Designing a nanobody against a phage gp6-like head-tail connector protein

The surface this nanobody covers is mostly helical, with methionines and aromatic rings at its centre, charged residues around them, and a glycine-rich tail alongside. It belongs to a phage gp6-like head-tail connector protein from Bacillales.

Target sequence: MNSDIITDELLEEFKDRMKISHSAEDESLKKLLFESYEELQDMCGEFSLETSVTGKGLVMERSRYVYNDATEFFEANFKTALMRLGFKNYLATRGISDGGEEV

Starting nanobody: QVQLQESGGGLVQAGDSLRLSCAASGRTSNILAMGWFRQAPGKEREFVAASLSSTIYRDSVKGRFTISRNNAKNTVYLQMNSLKPEDTAVYYCVALVNLDSGRIRFLNAELYWGQGTQVTVSS

Backbone model:
């Protein structure tokens, strides 16, 4: 299990977003978050959960959709965000700046 | 394999407009994005604009350049207004292609380049 990648802090942040106040599902929720992270890296390229605010947000949103049995709607509903993250990560991987600085 | 053909470059005066076109042919079903890069003499290639599910612009061209796409023809256009001498470069059409599926998958994507079209903006 790759629980080292999914920190307790991230799990608690996700549980707060989901309004889950118990620990009965903690291991399955960590697995879900990890599976979302792997799927999003396949979709959008590699990114760090520690440094990519957008990537982390999408991991939690995909996990929310899966948890609520709505997985088939995730890609369409987040298409613009997924494409932007993927394109930016693609350029960064090739050392190409997009010329924009956000912040 | 995807082939890209640019057109529309030329010599213009500062303040003028140009419209670049790029048509993709070959295995175009998996194109994720089309767009434009440019390279001035002695400089590295730089991103200009891309059309995906939305549009992305380099900050220095935002508001002056507009990218548009005809998906049925696999053609992308770059309308360049208020041209400046700093915009002088070879403009390359690019297509980002997913080799594995029609889903959003950047991990296995490849970038294909056109031959370039020269844009020269004189003062």
């Amino acid at each position: 299990m790759n629980s080292d990648i999914i920190t307790d802090e991230l799990l608690e942040e996700f549980k707060d977003r989901m309004k889950i106040s118990h620990s009965a599902e903690d291991e399955s929720l960590k697995k879900l978050l990890f599976e979302s992270y792997e799927e999003l890296q396949d979709m959008c390229g590699e990114f760090s959960l520690e440094t990519s605010v957008t990537g982390k947000g999408l991991v939690m949103e995909r996990s929310r959709y899966v948890y609520n049995d709505a997985t088939e709607f995730f890609e369409a509903n987040f298409k613009t965000a997924l494409m932007r993250l993927g394109f930016k990560n693609y350029l960064a991987t090739r050392g190409i700046s997009d010329g924009g600085e956000e912040v | 394999q995807v082939q890209l053909q640019e057109s529309g470059g030329g010599l213009v005066q500062a303040g003028d407009s140009l419209r670049l076109s790029c048509a993709a042919s070959g295995r175009t079903s998996n194109i994720l994005a089309m767009g434009w890069f440019r390279q001035a003499p002695g400089k590295e290639r730089e991103f200009v604009a891309a059309s995906l599910s939305s549009t992305i612009y380099r900050d220095s061209v935002k508001g002056r350049f507009t990218i548009s796409r005809n998906n049925a023809k696999n053609t992308v256009y770059l309308q360049m207004n208020s041209l400046k001498p700093e915009d002088t470069a070879v403009y390359y059409c690019v297509a980002l292609v997913n080799l594995d599926s029609g889903r959003i998958r950047f991990l296995n994507a490849e970038l294909y380049w056109g031959q370039g079209t020269q844009v020269t903006v004189s003062s």

All structures and binding changes described here are computational predictions, not observations. Residues are numbered sequentially along each chain, without an antibody numbering scheme.

At the start, the binder's CDR3 loop lays Phe106 against target Met43, Cys44, Met83, Gly86 and Phe87. Its CDR2 loop also meets target Met83 and Phe87, while framework residues reach toward the tail. Each candidate makes substitutions in the running best, which is initially the starting nanobody.

1. Problem: What happens when Leu96Gln and Phe106Ile are made together in CDR3? Solution: The candidate is predicted to bind worse. Binder Leu96 originally rests on target Tyr90, and Phe106 on the central hydrophobic patch. The variant has no reliable pose, so lost nonpolar packing is only a plausible cause, and neither substitution can be singled out.

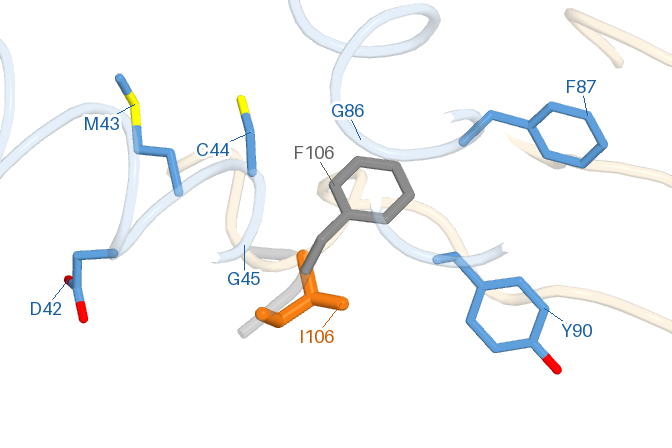
Phe106Ile near target Met43, Cys44 and Phe87, with the old side chain gray, the new one orange and target residues blue. Here and below, any dashes link polar atoms that lie close in one sampled model; the text counts only contacts that most of the models share.

2. Problem: How does Leu96Met fare alone? Solution: It underperforms in silico. Methionine is still hydrophobic, yet the binder cannot be placed with confidence. Leucine's branched shape may matter against target Tyr90.

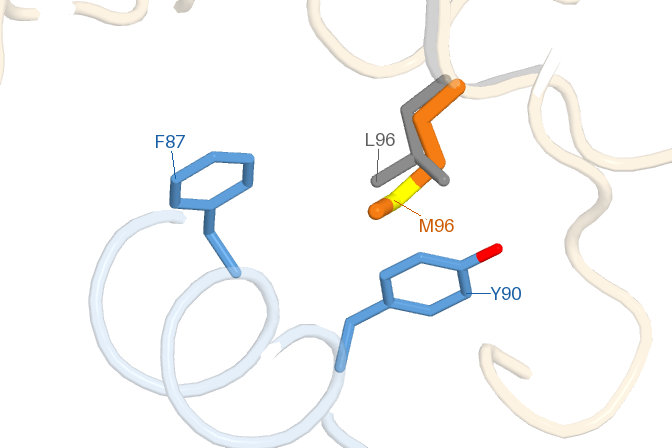
Leu96Met by target Phe87 and Tyr90, with the variant laid onto the earlier design's pose.

3. Problem: What do Gly102Glu and Leu107Pro do in CDR3? Solution: The modelled interface improves greatly, and this becomes the running best. Binder position 107 shifts its packing from target Asp42 to Gly45, while position 102 has no lasting contact before or after. Binder Arg105 loses its salt bridge to target Asp42, and Ile104 its backbone hydrogen bond to target Glu75. Proline may compensate by stiffening the loop, though its effect cannot be separated from the glutamate's.

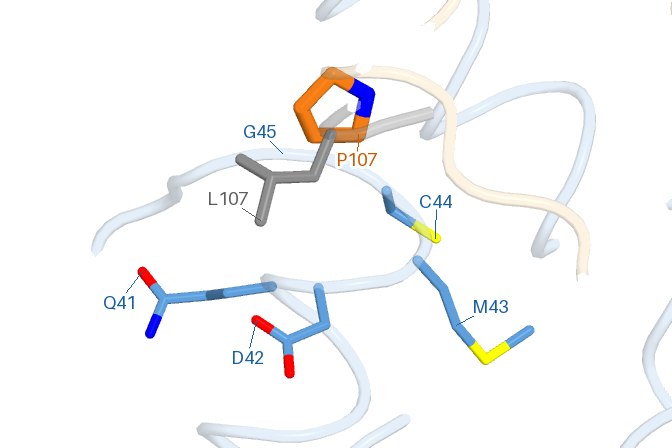
Leu107Pro beside target Gln41 through Gly45.

4. Problem: Does Arg58Leu in CDR2 help or hurt? Solution: It comes out behind in the prediction. Arginine lies against target Gly99, whereas leucine only grazes Asp98 through Gly100, and binder Thr55 loses a backbone hydrogen bond to target Arg84. A long, positive side chain probably suits this acidic tail better.

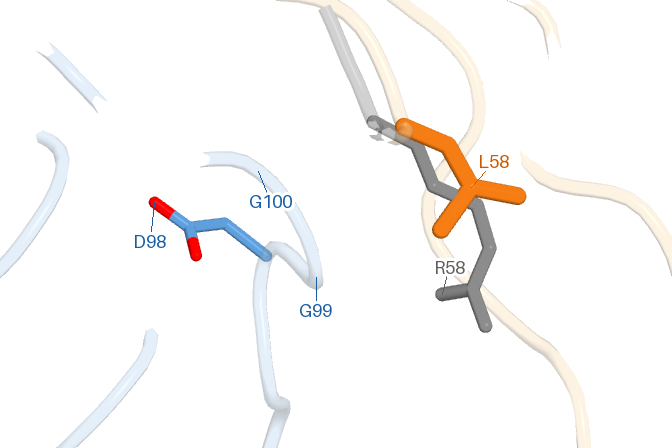
Arg58Leu with target Asp98, Gly99 and Gly100.

5. Problem: What follows from Leu52Phe in CDR2 with Leu111Ile in CDR3? Solution: The pair is predicted to bind far worse. Binder position 52 keeps target Met83 but trades Phe87 for Arg84. Binder Ile111 still meets target Tyr90, without leucine's backbone hydrogen bond to it. Either change of shape could disturb the fit around these rings.

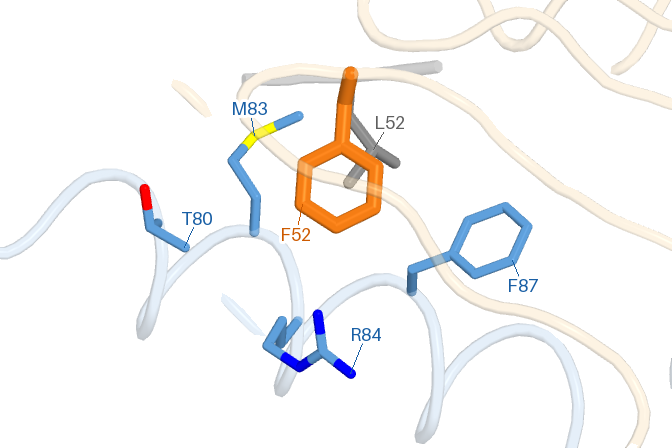
Leu52Phe among target Thr80, Met83, Arg84 and Phe87.

6. Problem: How do Asp59Met in CDR2 and Ile104Ser in CDR3 perform together? Solution: The modelled interface deteriorates sharply. Binder Met59 keeps target Gly100 but gives up aspartate's packing and hydrogen bond with Glu101, bonding backbone to backbone with Gly99 instead. Binder Ser104 loses isoleucine's contact with target Met83 and only skims Asp42 and Met43. The hydrogen bond from binder Ala109 to target Tyr90 also goes. Serine may be too small and polar here, but either substitution could be responsible.

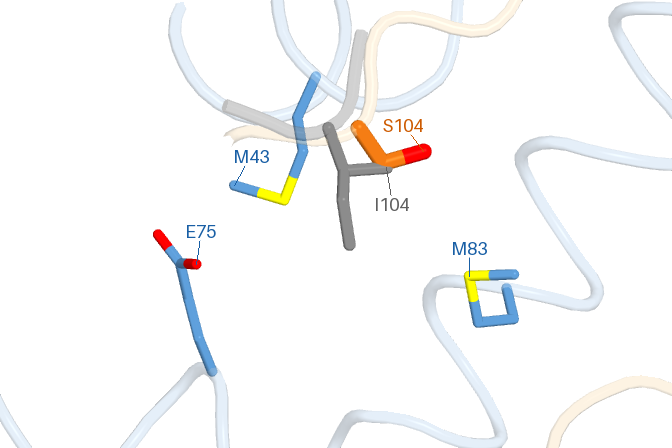
Ile104Ser near target Met43, Glu75 and Met83.

7. Problem: What comes of Leu32Met in CDR1 with Asn108Ala in CDR3? Solution: This candidate outperforms the running best in silico and replaces it. Binder position 32 touches target Met83 either way, and position 108 has no stable partner on the target. Binder Ile104 regains its hydrogen bond to target Glu75 as Leu111 loses its bond to target Tyr90. These contacts do not explain the gain.

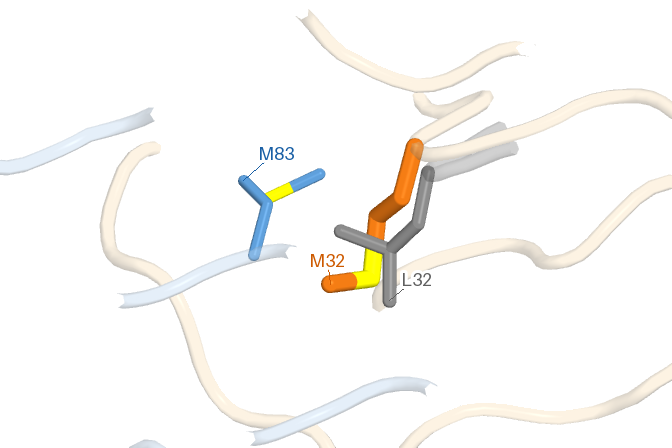
Leu32Met beside target Met83.

8. Problem: What is the effect of Glu102Gly and Pro107Ala in CDR3? Solution: They come out far behind in the prediction. Glycine loses glutamate's faint touch on target Glu75, and alanine brushes target Asp42 instead of resting on Gly45. Binder Arg105 and Leu111 recover their links to target Asp42 and Tyr90, to no avail. Both substitutions allow more backbone freedom, which may loosen the loop.

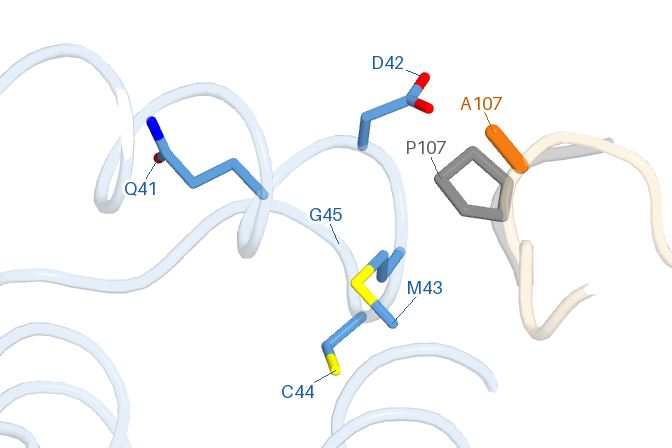
Pro107Ala beside target Gln41 through Gly45.

9. Problem: How does CDR3 respond to Ile104His? Solution: The candidate is predicted to bind much worse. Isoleucine nestles among target Met43, Glu75, Leu82 and Met83, with a backbone hydrogen bond to Glu75, while histidine scarcely reaches Met43. New links from binder Arg105 to target Asp42 and from binder Ser53 to target Lys79 do not compensate. As with serine, a polar side chain seems ill suited to this largely greasy patch.

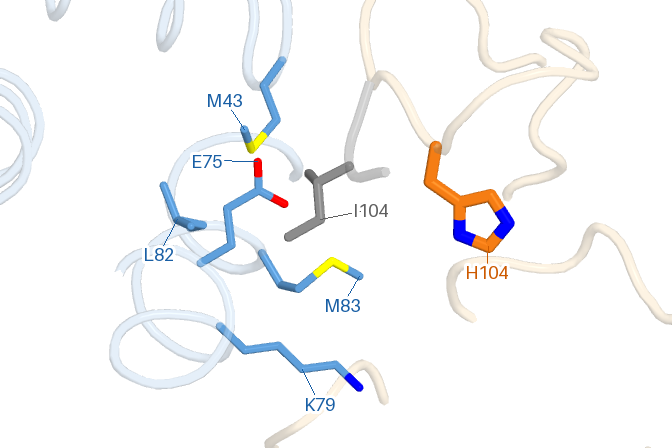
Ile104His among target Met43, Glu75, Leu82 and Met83.

10. Problem: What does Phe106Pro do in CDR3? Solution: It underperforms badly in silico, and no trustworthy pose emerges. Phenylalanine covers target Cys44, Met83, Gly86 and Phe87, and its backbone hydrogen-bonds to that of Met43. Proline has neither an aromatic ring nor a backbone NH, so it could disrupt both kinds of interaction.

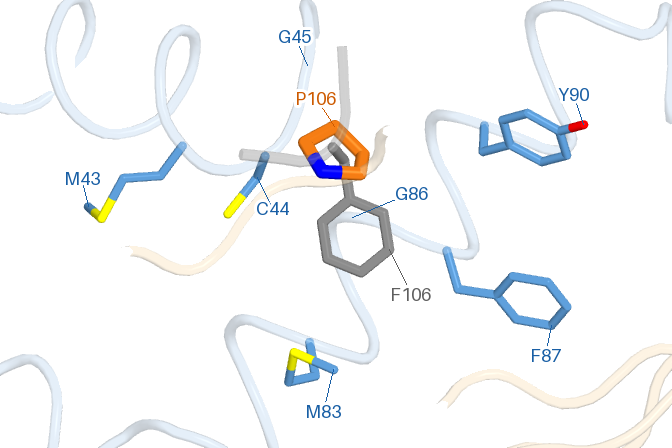
Phe106Pro with target Met43, Cys44, Met83, Gly86 and Phe87.

11. Problem: Where does Tyr57Trp in CDR2 lead? Solution: The modelled interface deteriorates markedly. Tyrosine hardly meets target Asp98, whereas tryptophan presses on Asp98 and Gly100. Elsewhere, binder Arg103 loses a salt bridge to target Glu75 and Ile104 leaves target Met43. The larger ring may gain its contacts by shifting the rest of the binder.

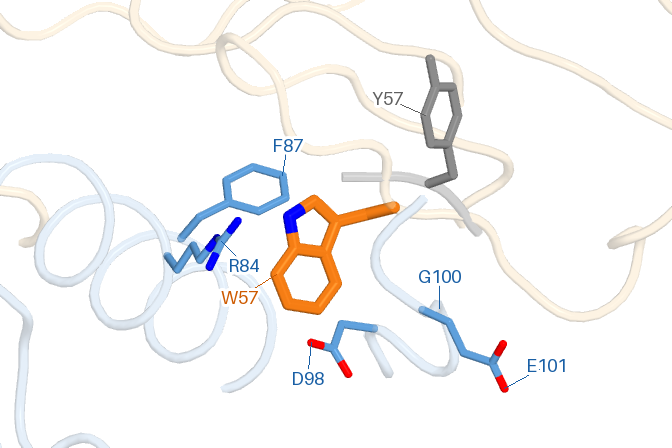
Tyr57Trp near target Arg84, Phe87, Asp98 and Gly100.

12. Problem: What happens with Met32Leu, which returns CDR1 to its starting sequence? Solution: It comes out ahead in the prediction and becomes the running best. Contact with target Met83 persists. Binder Ile56 gains target Lys88, and binder Arg105 and Leu111 reconnect with target Asp42 and Tyr90, although Ile104 lets go of target Glu75 and Leu82. Since leucine is preferred here, candidate 7's gain probably comes from Asn108Ala, which is retained.

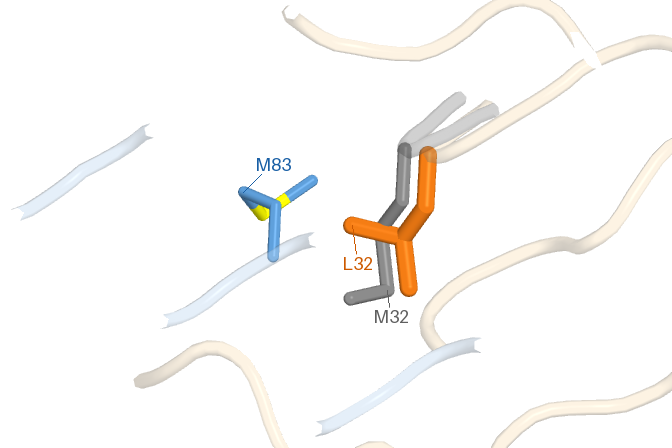
Met32Leu beside target Met83.

13. Problem: How do Ser53Leu in CDR2 and Ser101Gly in CDR3 fare? Solution: Together they are predicted to bind far worse. Binder Ser53 lightly touches target Lys79, Thr80 and Met83, and leucine settles on Lys79. Binder position 101 has no consistent contact in either form, while Ile104 moves from target Met43 to Met83. Added bulk or added flexibility might be the cause, but the contacts do not decide it.

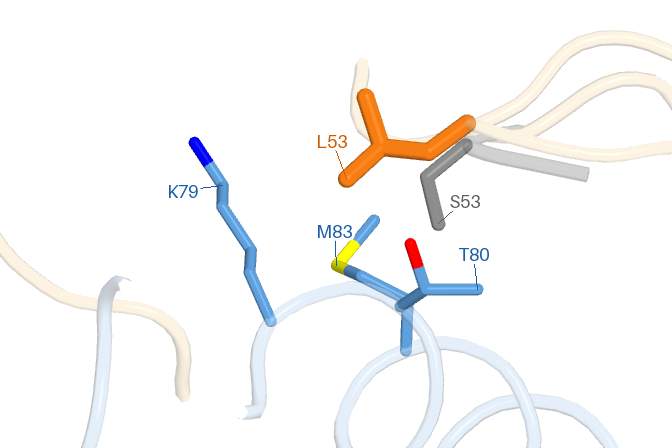
Ser53Leu near target Lys79, Thr80 and Met83.

14. Problem: What does Arg58Tyr bring to CDR2? Solution: It underperforms by a wide margin in silico. Tyrosine leaves target Gly99 for Phe87 and Leu91. Binder Ile56 loses target Lys88, while Pro107 picks up target Cys44. Like leucine, tyrosine removes a positive charge near the acidic tail, and its new hydrophobic contacts apparently cannot make up for that.

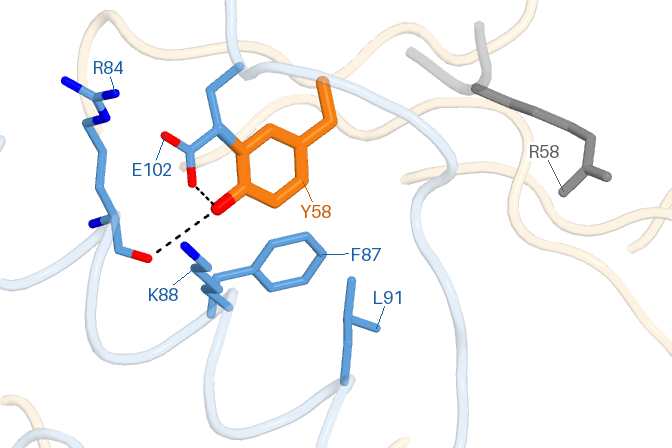
Arg58Tyr with target Arg84, Phe87, Lys88 and Leu91, the old binder laid onto the new pose.

15. Problem: Is Leu96Phe in CDR3 a gain or a loss? Solution: The modelled interface deteriorates severely. Both side chains meet target Phe87 and Tyr90, but binder Leu32, Ala33 and Ile56 now lose target Met83, Phe87 and Lys88, respectively. Binder Ile104 does regain target Glu75 and Leu82. The ring may wedge neighbouring surfaces apart, again suggesting that leucine's shape matters.

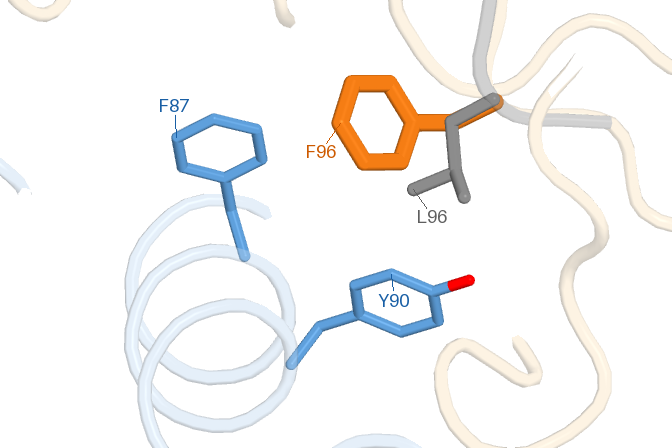
Leu96Phe by target Phe87 and Tyr90.

16. Problem: How does Ile56Val in CDR2 compare? Solution: It is predicted to bind worse. Isoleucine spans target Arg84, Phe87 and Lys88, while valine, one carbon smaller, only just reaches Arg84. The extra length probably lets it pack against both the ring and the nonpolar stems of the charged residues.

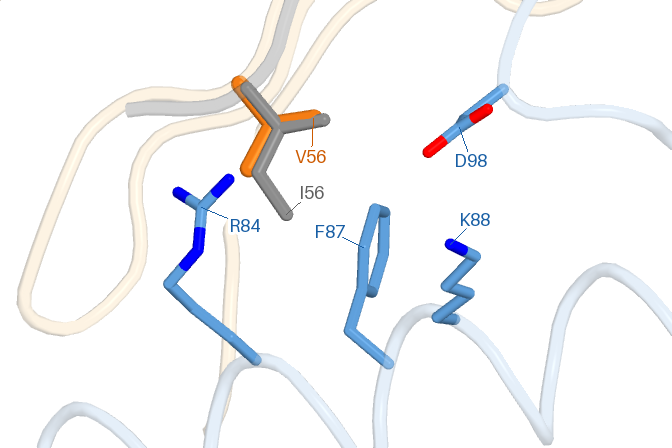
Ile56Val among target Arg84, Phe87, Lys88 and Asp98.

17. Problem: What results from Asp59Tyr in CDR2 with Arg105Lys in CDR3? Solution: The prediction puts this candidate far behind. Aspartate rests on target Gly99, but tyrosine merely grazes Gly99 and Gly100. Lysine preserves the salt bridge to target Asp42. Binder Ser53 gains a hydrogen bond to target Thr80, and Ile104 gains target Glu75 and Met83. Weaker tail contact may contribute, though neither substitution is tested alone.

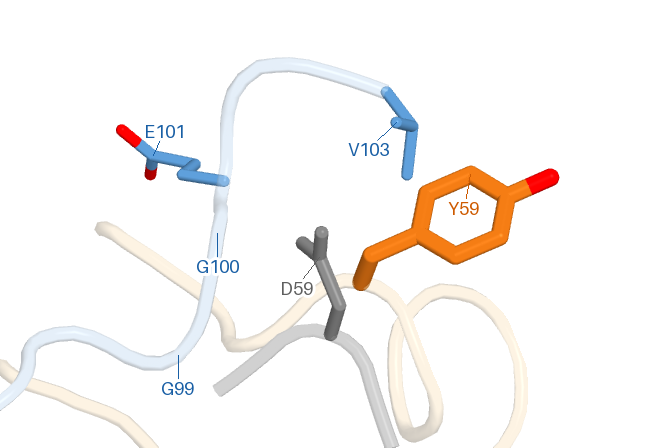
Asp59Tyr near target Gly99, Gly100, Glu101 and Val103.

18. Problem: What does Phe106Val change in CDR3? Solution: It underperforms heavily in silico. The backbone hydrogen bond to target Met43 survives, but valine packs only against Gly86 and Tyr90, giving up Met43, Cys44, Met83 and Phe87. Binder Ile104 and Pro107 take up target Met83 and Cys44, while Ala33 loses target Phe87. The ring's broad coverage appears necessary even with the backbone bond intact.

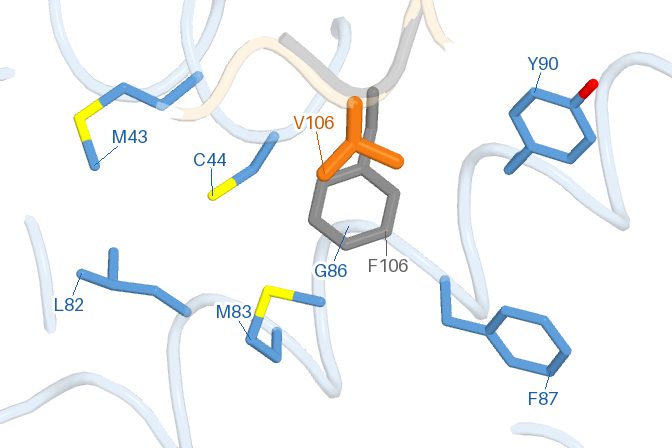
Phe106Val with target Met43, Cys44, Met83, Gly86, Phe87 and Tyr90.

The best design overall is candidate 12, which carries Gly102Glu, Leu107Pro and Asn108Ala. It is predicted to bind far better than the start, and its interface is modelled with confidence.

Final nanobody: QVQLQESGGGLVQAGDSLRLSCAASGRTSNILAMGWFRQAPGKEREFVAASLSSTIYRDSVKGRFTISRNNAKNTVYLQMNSLKPEDTAVYYCVALVNLDSERIRFPAAELYWGQGTQVTVSS

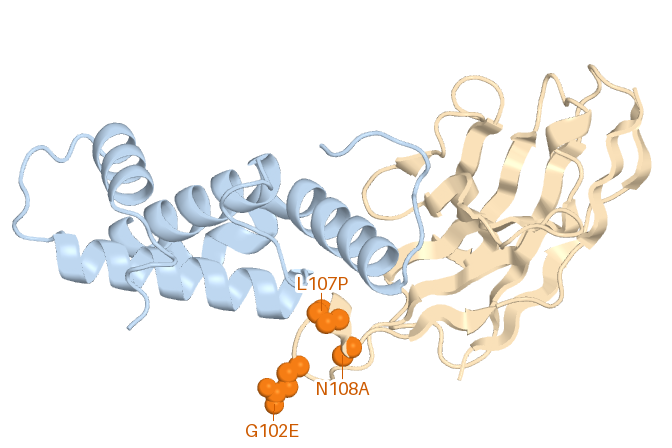
The final complex, with the target pale blue, the binder pale orange and the side chains that differ from the start as orange spheres.

What does this target want from a binder? The predictions favor closely fitted hydrophobic cover over target Met43, Met83, Phe87 and Tyr90. In the binder, that means an aromatic Phe106 with its backbone bonded to target Met43, leucines at 32 and 96, and isoleucines at 56 and 104. Binder Phe47 and Leu52 add packing, and the backbones of Ala109 and Leu111 hydrogen-bond to target Tyr90. Beside the acidic tail, they favor keeping binder Arg58 and, less certainly, Asp59.

In CDR3, the predictions prefer Glu102 and Pro107 as a pair, together with Ala108, perhaps because these shape the loop. They disfavor shrinking the binder's side chain at 56 or 106, making 104 polar, or replacing Leu96 even with another hydrophobic residue. An added salt bridge or local contact is no sure sign of better predicted binding, especially when central packing is lost along the way.